Designing a nanobody against a putative Fis-like DNA-binding protein

The target, a putative Fis-like DNA-binding protein from Gammaproteobacteria: MGAPTPTDIAEPFSLRQAVERSMAVYLSDIDEEDENLVANLYDLVMSEIEPPLIQAVLDHNAGNQSRTSTMLGLNRGTLRKKIRQYGLRV

The starting nanobody, with both chains numbered sequentially: QVQLVESGGGLVQAGGSLRLSCAASGITSPIAYMAWYRQDPGKQRALVARIFALGGTDYDDSVKGRFTISRDNAKNTVHLQMNSLKPEDTAVYYCNAVAAGDYAEYWGQGTQVTVSS

Predicted starting complex, target first:
């Protein structure tokens, strides 16, 4: 038995499938008596997705924030705030 | 009112270990993640490790394999297990919490970690 193999990463899969797989695992382990998790799941999921999304587009653009903001459809000020807030590498 | 209280800092020899803890109180909104940042003199705070409400973690490359962030069952307490410490890990470490939705930021007062050669 081992951790997920590189083939899980290397095989083609869609963003939709990634979300489906992650949520299936999370929901199977969720403590439904934790009212904060159950009542706030949407915001919690989105807050976990934003850092890797922004980091990936930053990496794609070699840290160029102008191109990154354009690609993400975010105001440059908004992008700068999120980079600071999430501690992303530029 | 929200308070983050760090503990566990101190002086340790290179190769040693420390465990930082951060207890959050007064929080009335859901917390999206809790994190540890470090600050070197004259520099901005830099992310060391973060743990999200759903269990995801982020680590700075320089600490991967040596530091482990975790949270207890209360979910508003976070720990940083710091193993194989090096002199370059010397810094003030700050606990950080960010609320879901409105992204309100909370910060602790910082705890000094000093790693002697």
């Amino acid at each position: 038995m081992g951790a997920p193999t590189p083939t899980d990463i290397a095989e083609p899969f869609s963003l939709r499938q990634a979300v489906e797989r992650s949520m299936a695992v999370y929901l199977s382990d969720i403590d439904e008596e934790d009212e904060n998790l159950v009542a706030n799941l949407y915001d919690l999921v989105m807050s976990e997705i934003e850092p890797p999304l922004i980091q990936a587009v930053l990496d794609h653009n070699a840290g160029n924030q102008s191109r990154t903001s354009t690609m993400l459809g975010l105001n440059r000020g908004t992008l700068r705030k999120k980079i600071r807030q999430y501690g992303l590498r530029v | 009112q929200v308070q983050l209280v760090e503990s566990g800092g101190g002086l340790v020899q290179a190769g040693g270990s420390l465990r930082l803890s951060c207890a959050a109180s007064g929080i009335t909104s859901p917390i999206a993640y809790m994190a540890w940042y470090r600050q070197d003199p004259g520099k901005q705070r830099a992310l060391v490790a973060r743990i999200f409400a759903l269990g995801g973690t982020d680590y700075d490359d320089s600490v991967k394999g040596r530091f482990t962030i975790s949270r207890d069952n209360a979910k508003n307490t976070v720990h940083l297990q710091m193993n194989s410490l090096k002199p370059e890990d010397t810094a003030v470490y700050y606990c950080n919490a960010v609320a879901a939705g409105d992204y309100a930021e909370y910060w602790g007062q910082g705890t000094q970690v000093t790693v002697s050669s």

Every complex described here is a computed model, and every binding outcome is a prediction rather than a measurement.

What happens when the binder's phenylalanine 52, in CDR2, is mutated to leucine? Predicted affinity falls sharply. Phe52 rests against Ser47, Glu48 and Pro51 on a target helix, whereas the leucine design cannot be placed reliably on the target. Leucine is also hydrophobic, so the ring's broad, flat shape probably matters.

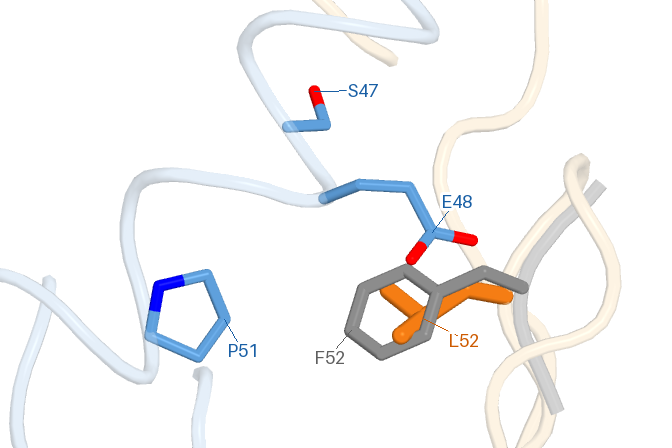
Phenylalanine 52 to leucine beside target Ser47, Glu48 and Pro51, with the old side chain gray, the new one orange and the target's residues blue. In every panel, a dashed line is a polar contact in that particular model; the text follows the consensus of the predictions, so the two can differ.

How does the binder respond to tyrosine 103 to histidine, in CDR3? Predicted affinity rises. The tyrosine lies against target Gln85 and Tyr86 and hydrogen bonds to both. The smaller histidine bonds to and touches Asp43 and Gln85 instead, apparently a good fit between two polar side chains. Binder Pro30 and Ala100 also gain contact with target Leu44. This design becomes the parent sequence, on which new mutations are made.

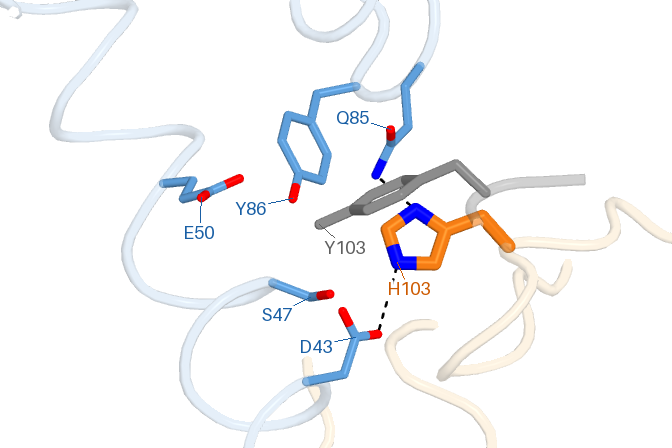
Tyrosine 103 to histidine, with target Asp43, Ser47, Gln85 and Tyr86.

What comes of pairing alanine 32 to isoleucine, in CDR1, with histidine 103 to phenylalanine? Predicted affinity is about the same. Ile32 fills out against target Leu44 and Ser47, which alanine only grazes. Phe103 lies against target Gln85 and Tyr86 but cannot make histidine's hydrogen bonds, and binder Ala100 leaves Leu44. Gains and losses may cancel, and neither mutation is kept.

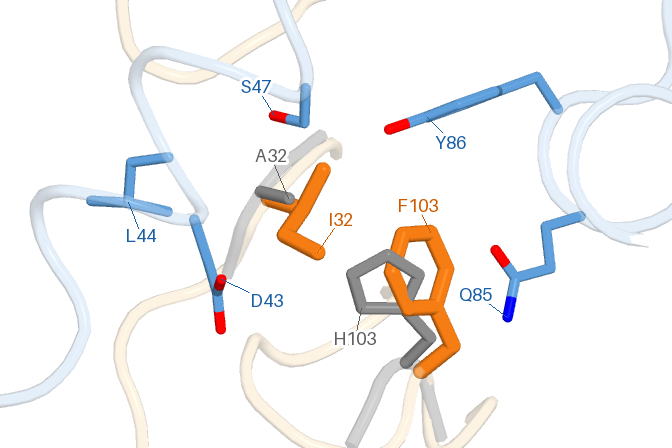
Alanine 32 to isoleucine and histidine 103 to phenylalanine, with target Asp43, Leu44, Ser47, Gln85 and Tyr86.

Does the binder accept phenylalanine 52 to arginine? The mutation is predicted to weaken binding greatly, and no dependable arrangement of the complex emerges. A positive charge near target Glu48 might look attractive, but a flexible, charged chain is probably a poor substitute for a ring spread over Ser47, Glu48 and Pro51.

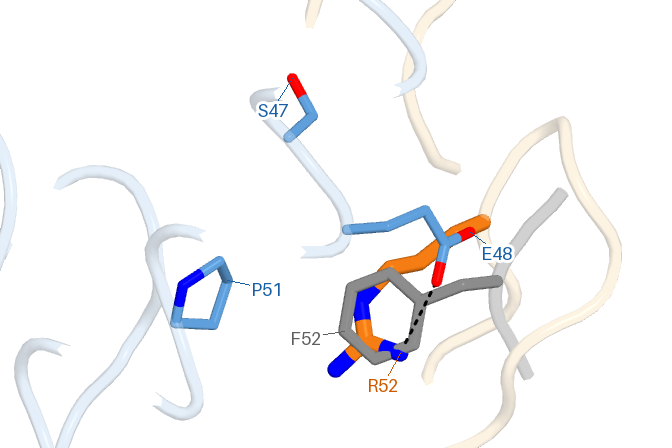
Phenylalanine 52 to arginine, with target Ser47, Glu48 and Pro51.

What does proline 30 to isoleucine do in the binder's CDR1? It leaves predicted affinity essentially unchanged. Proline touches target Leu37, Ala39 and Leu44, while isoleucine touches Val38 and Leu44. Binder Leu54 also trades contact with target Val45 for Glu48. One set of modest contacts seems to replace another, and the parent sequence keeps proline.

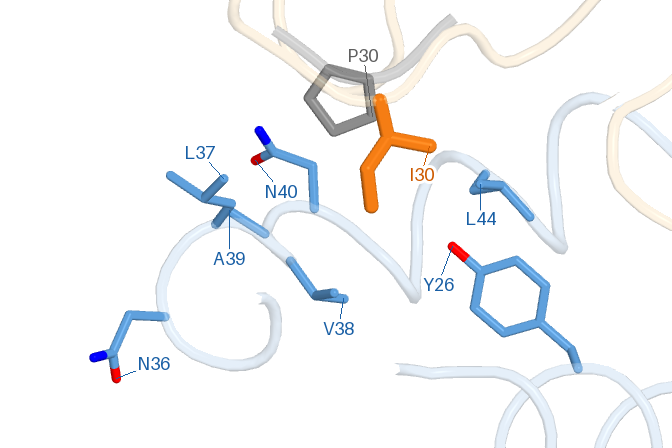
Proline 30 to isoleucine, with target Leu37, Val38, Ala39 and Leu44.

And what about a charge there, with proline 30 to aspartate? Predicted affinity again holds steady. Aspartate stays against target Leu44 and hydrogen bonds to the backbone of Ala39 and Asn40 in the neighboring loop. This binder position appears to tolerate quite different chemistries, though aspartate offers no advantage and is not kept.

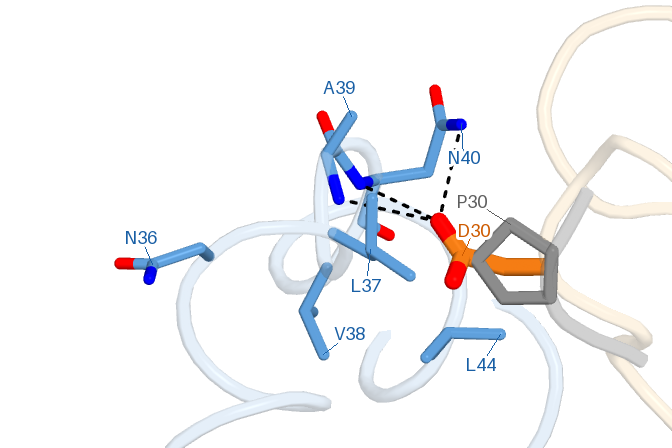
Proline 30 to aspartate, with target Ala39, Asn40 and Leu44.

How does the same charge fare in CDR2, with leucine 54 to aspartate? Predicted affinity is far lower, and the model gives no trustworthy placement for the binder. Leu54 sits against target Tyr26 and Val45, with its backbone bonded to Glu48. Aspartate would bring a negative charge onto a hydrophobic patch beside an acidic residue, which is probably costly on both counts.

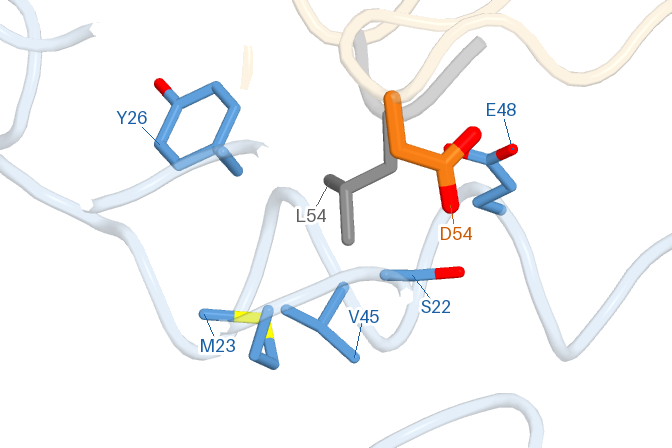
Leucine 54 to aspartate, laid onto the parent's pose, with target Tyr26, Val45 and Glu48.

What follows from leucine 54 to phenylalanine? This mutation is predicted to strengthen binding. The ring keeps leucine's contacts with target Tyr26 and Val45 and also reaches Ser22, Met23, Leu44 and the side of Glu48. The backbone bond to Glu48 survives and binder Gly55 adds another, although binder Tyr33 loses its bond to the target's Gln85 backbone. The larger hydrophobic group seems to fill the space between target helices more completely. Phe54 joins His103 in the parent sequence.

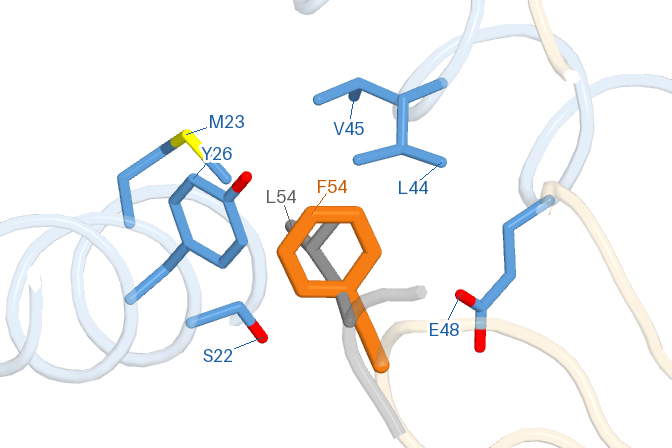
Leucine 54 to phenylalanine, with target Ser22, Met23, Tyr26, Leu44, Val45 and Glu48.

What is the effect of histidine 103 to tryptophan? Predicted affinity drops steeply. Tryptophan lies against target Gln85 and Tyr86 but gives up histidine's hydrogen bonds to Asp43 and Gln85. Binder Gly101 also loses its backbone bond to Asp43, while Tyr33 regains its bond to Gln85. The earlier design with Phe103 lacks histidine's bonds too, without such a fall, so tryptophan's bulk may be what disturbs CDR3.

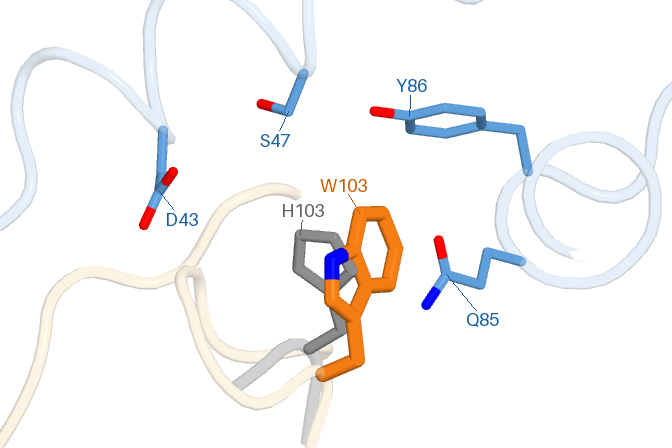
Histidine 103 to tryptophan, with target Asp43, Ser47, Gln85 and Tyr86.

What if phenylalanine 52 to arginine is combined with glycine 101 to serine, in CDR3? Predicted affinity is much lower. Arg52 touches only target Glu48, leaving Ser47 and Pro51. Binder Phe54 and Gly55 lose their backbone bonds to Glu48, and binder Arg50 loses its bond to the Tyr86 backbone. Ser101 touches and bonds to target Asp43, glycine's backbone partner. Arginine is the likelier cause, given its earlier result alone, but serine's share is unknown.

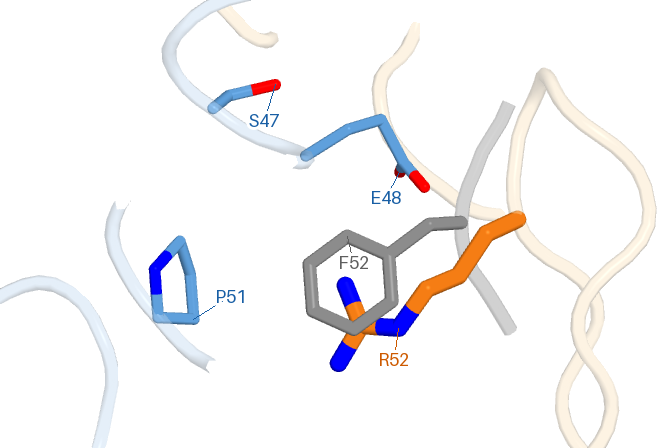
Phenylalanine 52 to arginine in the design that also carries Ser101, with target Ser47, Glu48 and Pro51.

How much does tyrosine 33 to threonine, in CDR1, matter? It is predicted to weaken binding severely. In the parent sequence Tyr33 only brushes target Gln85, and threonine makes no lasting contact, so direct contacts explain little. Binder Phe52 slips off target Ser47, while binder Ser29 gains a bond to Asn40. The tyrosine may help hold neighboring binder residues in position.

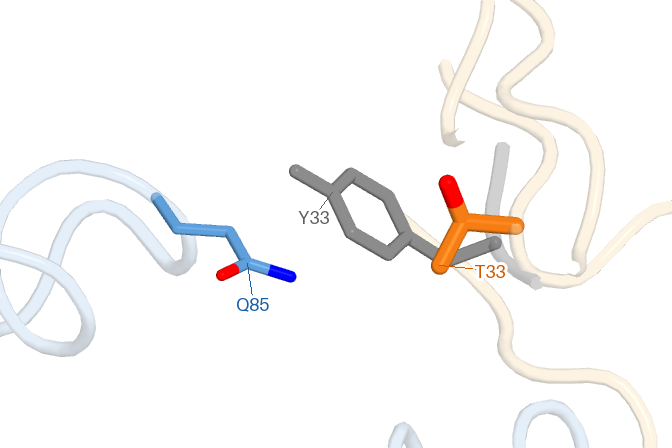
Tyrosine 33 to threonine, with target Gln85.

What happens with phenylalanine 52 to histidine and phenylalanine 54 to histidine together? Predicted affinity falls a long way, and the binder shifts on the target. His52 retains only target Glu48. His54 touches Tyr26 and Glu48 and bonds to the latter, but leaves Ser22, Met23, Leu44 and Val45. Binder Gly55 loses its bond to Glu48 as well. Smaller, polar rings appear to cover this surface poorly, though the design cannot divide the loss between them.

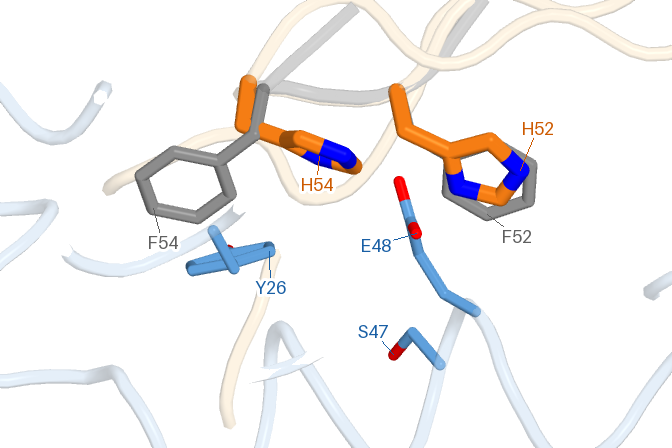
Phenylalanine 52 to histidine and phenylalanine 54 to histidine, with the old binder laid onto the new pose beside target Tyr26, Ser47 and Glu48.

What does a side chain do in place of a CDR2 glycine, as in glycine 56 to threonine? Predicted affinity is far lower. Threonine keeps glycine's backbone bond to target Glu48 and adds a side-chain bond and contact with it, so the contacts do not account for the loss. Glycine can adopt backbone angles that a branched residue resists, and this loop may need them.

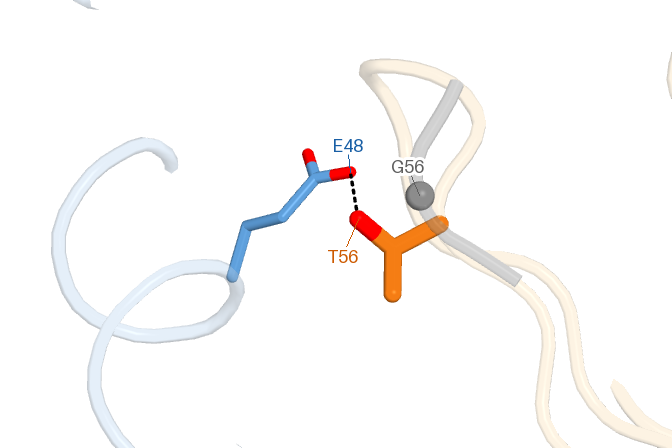
Glycine 56 to threonine, with target Glu48.

Where do glycine 55 to histidine and histidine 103 to lysine leave the binder? Predicted affinity barely moves. His55 loses glycine's backbone bond to target Glu48 and hardly meets that residue. Lys103 forms a salt bridge with target Asp43, bonds to Ser47 and stays against Gln85. Binder Ile27, Ser29 and Asn73 gain contacts with target Asn36, Asn40 and Tyr26, respectively. A gain in one place may offset a loss in another, and the parent sequence stands.

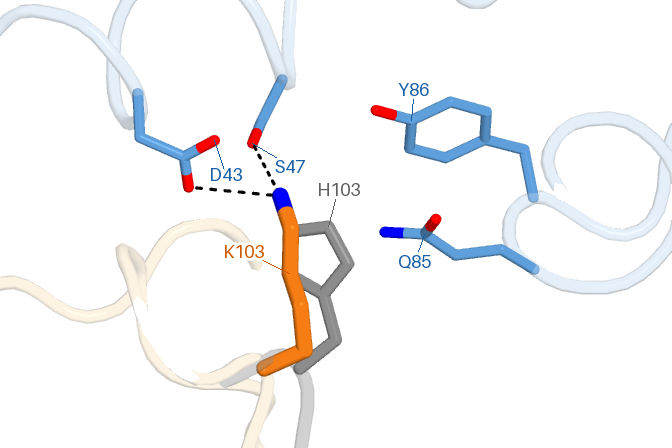
Histidine 103 to lysine in the design that also carries His55, with target Asp43, Ser47, Gln85 and Tyr86.

How does glycine 56 to serine compare with the parent sequence? Predicted affinity is lower, though the fall is smaller than with threonine. Serine likewise keeps the backbone bond to target Glu48 and adds side-chain bonding and contact. The order of glycine, serine and threonine fits the idea that added bulk strains this part of the binder's loop by more than a hydrogen bond repays.

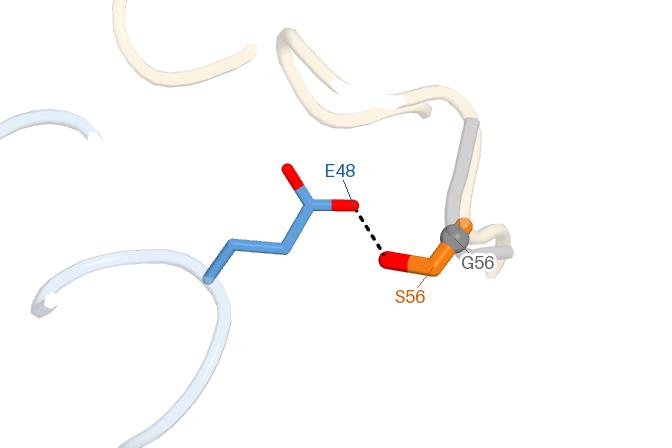
Glycine 56 to serine, with target Glu48.

What does a single methyl group do in CDR3, with glycine 101 to alanine? It is predicted to weaken binding. Alanine touches target Asn40 but loses glycine's backbone bond to Asp43. Binder His103 also leaves Asp43 and picks up Tyr86, while binder Ala100 comes against Asp43. The methyl group seems to nudge the loop out of its hydrogen-bonding arrangement.

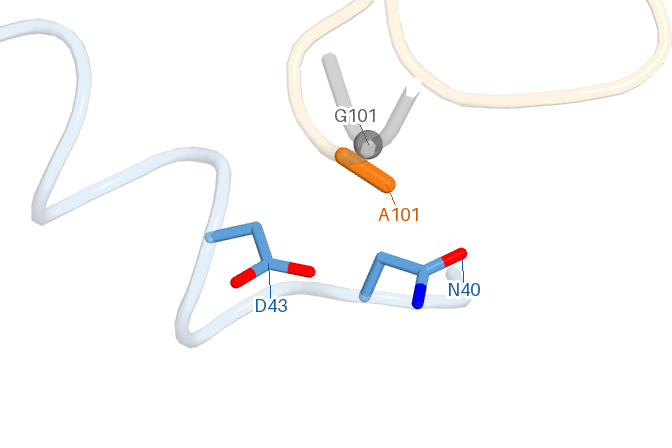
Glycine 101 to alanine, with target Asn40 and Asp43.

What does phenylalanine 54 to histidine do on its own? Predicted affinity falls heavily, and the modeled binder finds no reliable position. This mutation therefore suffices for a large loss without His52. A ring alone appears not to be enough, as the patch around target Met23, Tyr26, Leu44 and Val45 suits leucine and phenylalanine far better than histidine or aspartate.

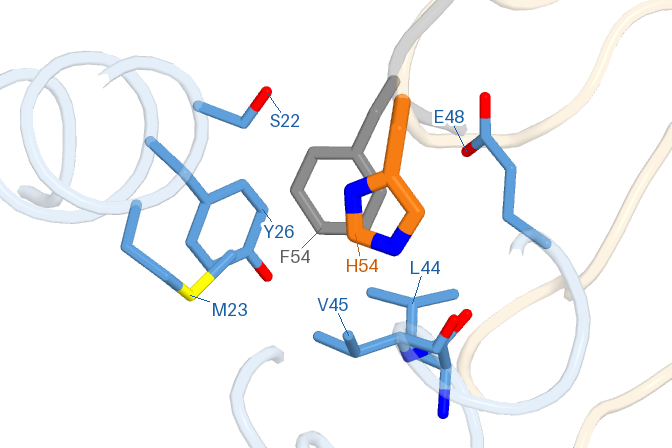
Phenylalanine 54 to histidine, laid onto the parent's pose, with target Met23, Tyr26, Leu44, Val45 and Glu48.

What results from proline 30 to leucine together with alanine 53 to glutamine, in CDR2? Predicted affinity is higher. Leu30 keeps target Leu44 but lets go of Leu37 and Ala39. Gln53 loses alanine's backbone bond to target Glu48, yet stays on Leu44 and extends to Tyr26. Binder His103 adds a bond to target Ser47 and contact with Tyr86. Fuller coverage around Tyr26 may help, but neither mutation is tested alone, so the credit is shared. Both are kept.

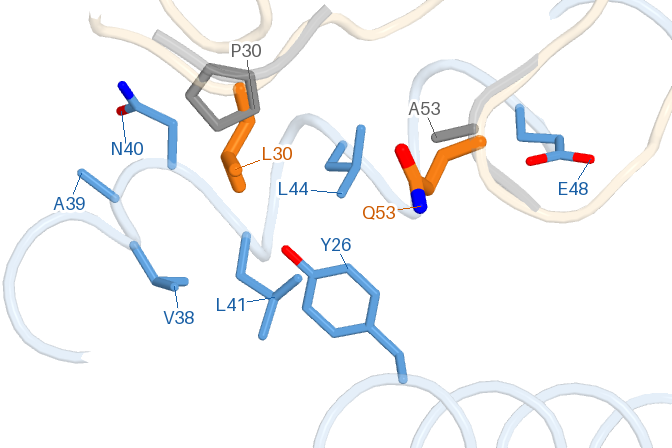
Proline 30 to leucine and alanine 53 to glutamine, with target Tyr26, Ala39, Leu44 and Glu48.

This design, carrying Leu30, Gln53, Phe54 and His103, is the best overall. Its predicted affinity is far higher than that of the starting nanobody, although the modeled interface is only moderately certain.

Its sequence is: QVQLVESGGGLVQAGGSLRLSCAASGITSLIAYMAWYRQDPGKQRALVARIFQFGGTDYDDSVKGRFTISRDNAKNTVHLQMNSLKPEDTAVYYCNAVAAGDHAEYWGQGTQVTVSS

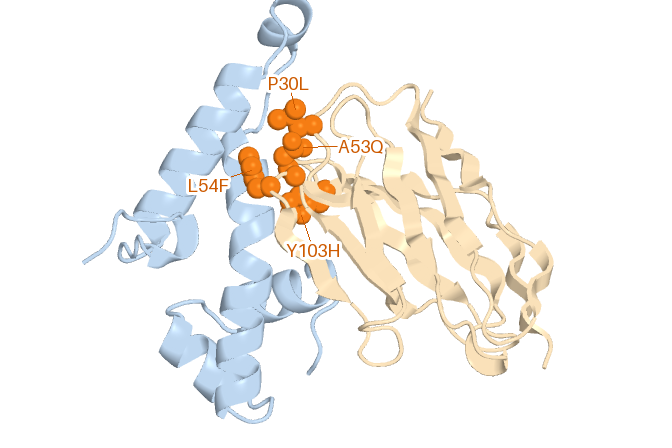
The whole final complex, with the target pale blue, the binder pale orange and the side chains that differ from the start as orange spheres.

So what does this target want from a binder? The predictions favor an interface anchored by two phenylalanines in CDR2. Binder Phe52 covers target Ser47, Glu48 and Pro51, and Phe54 fills the largely hydrophobic patch around Met23, Tyr26, Leu44 and Val45. The backbone of binder residues 54 to 56 bonds to target Glu48, with glycine preferred at 56. Binder Leu30, Gln53 and Ala100 gather around target Leu44, though position 30 is tolerant, and binder Arg50 bonds to the target's Tyr86 backbone.

In CDR3, the predictions favor glycine at 101 and histidine at 103, which together engage target Asp43, with the histidine also bonding to Ser47 and Gln85. Lysine and phenylalanine at 103 hold their own alongside other mutations. The models argue against replacing Phe52, putting polar or charged groups at 54, adding side chains at 56 or 101, placing tryptophan at 103, and shrinking Tyr33, however little of the target it touches.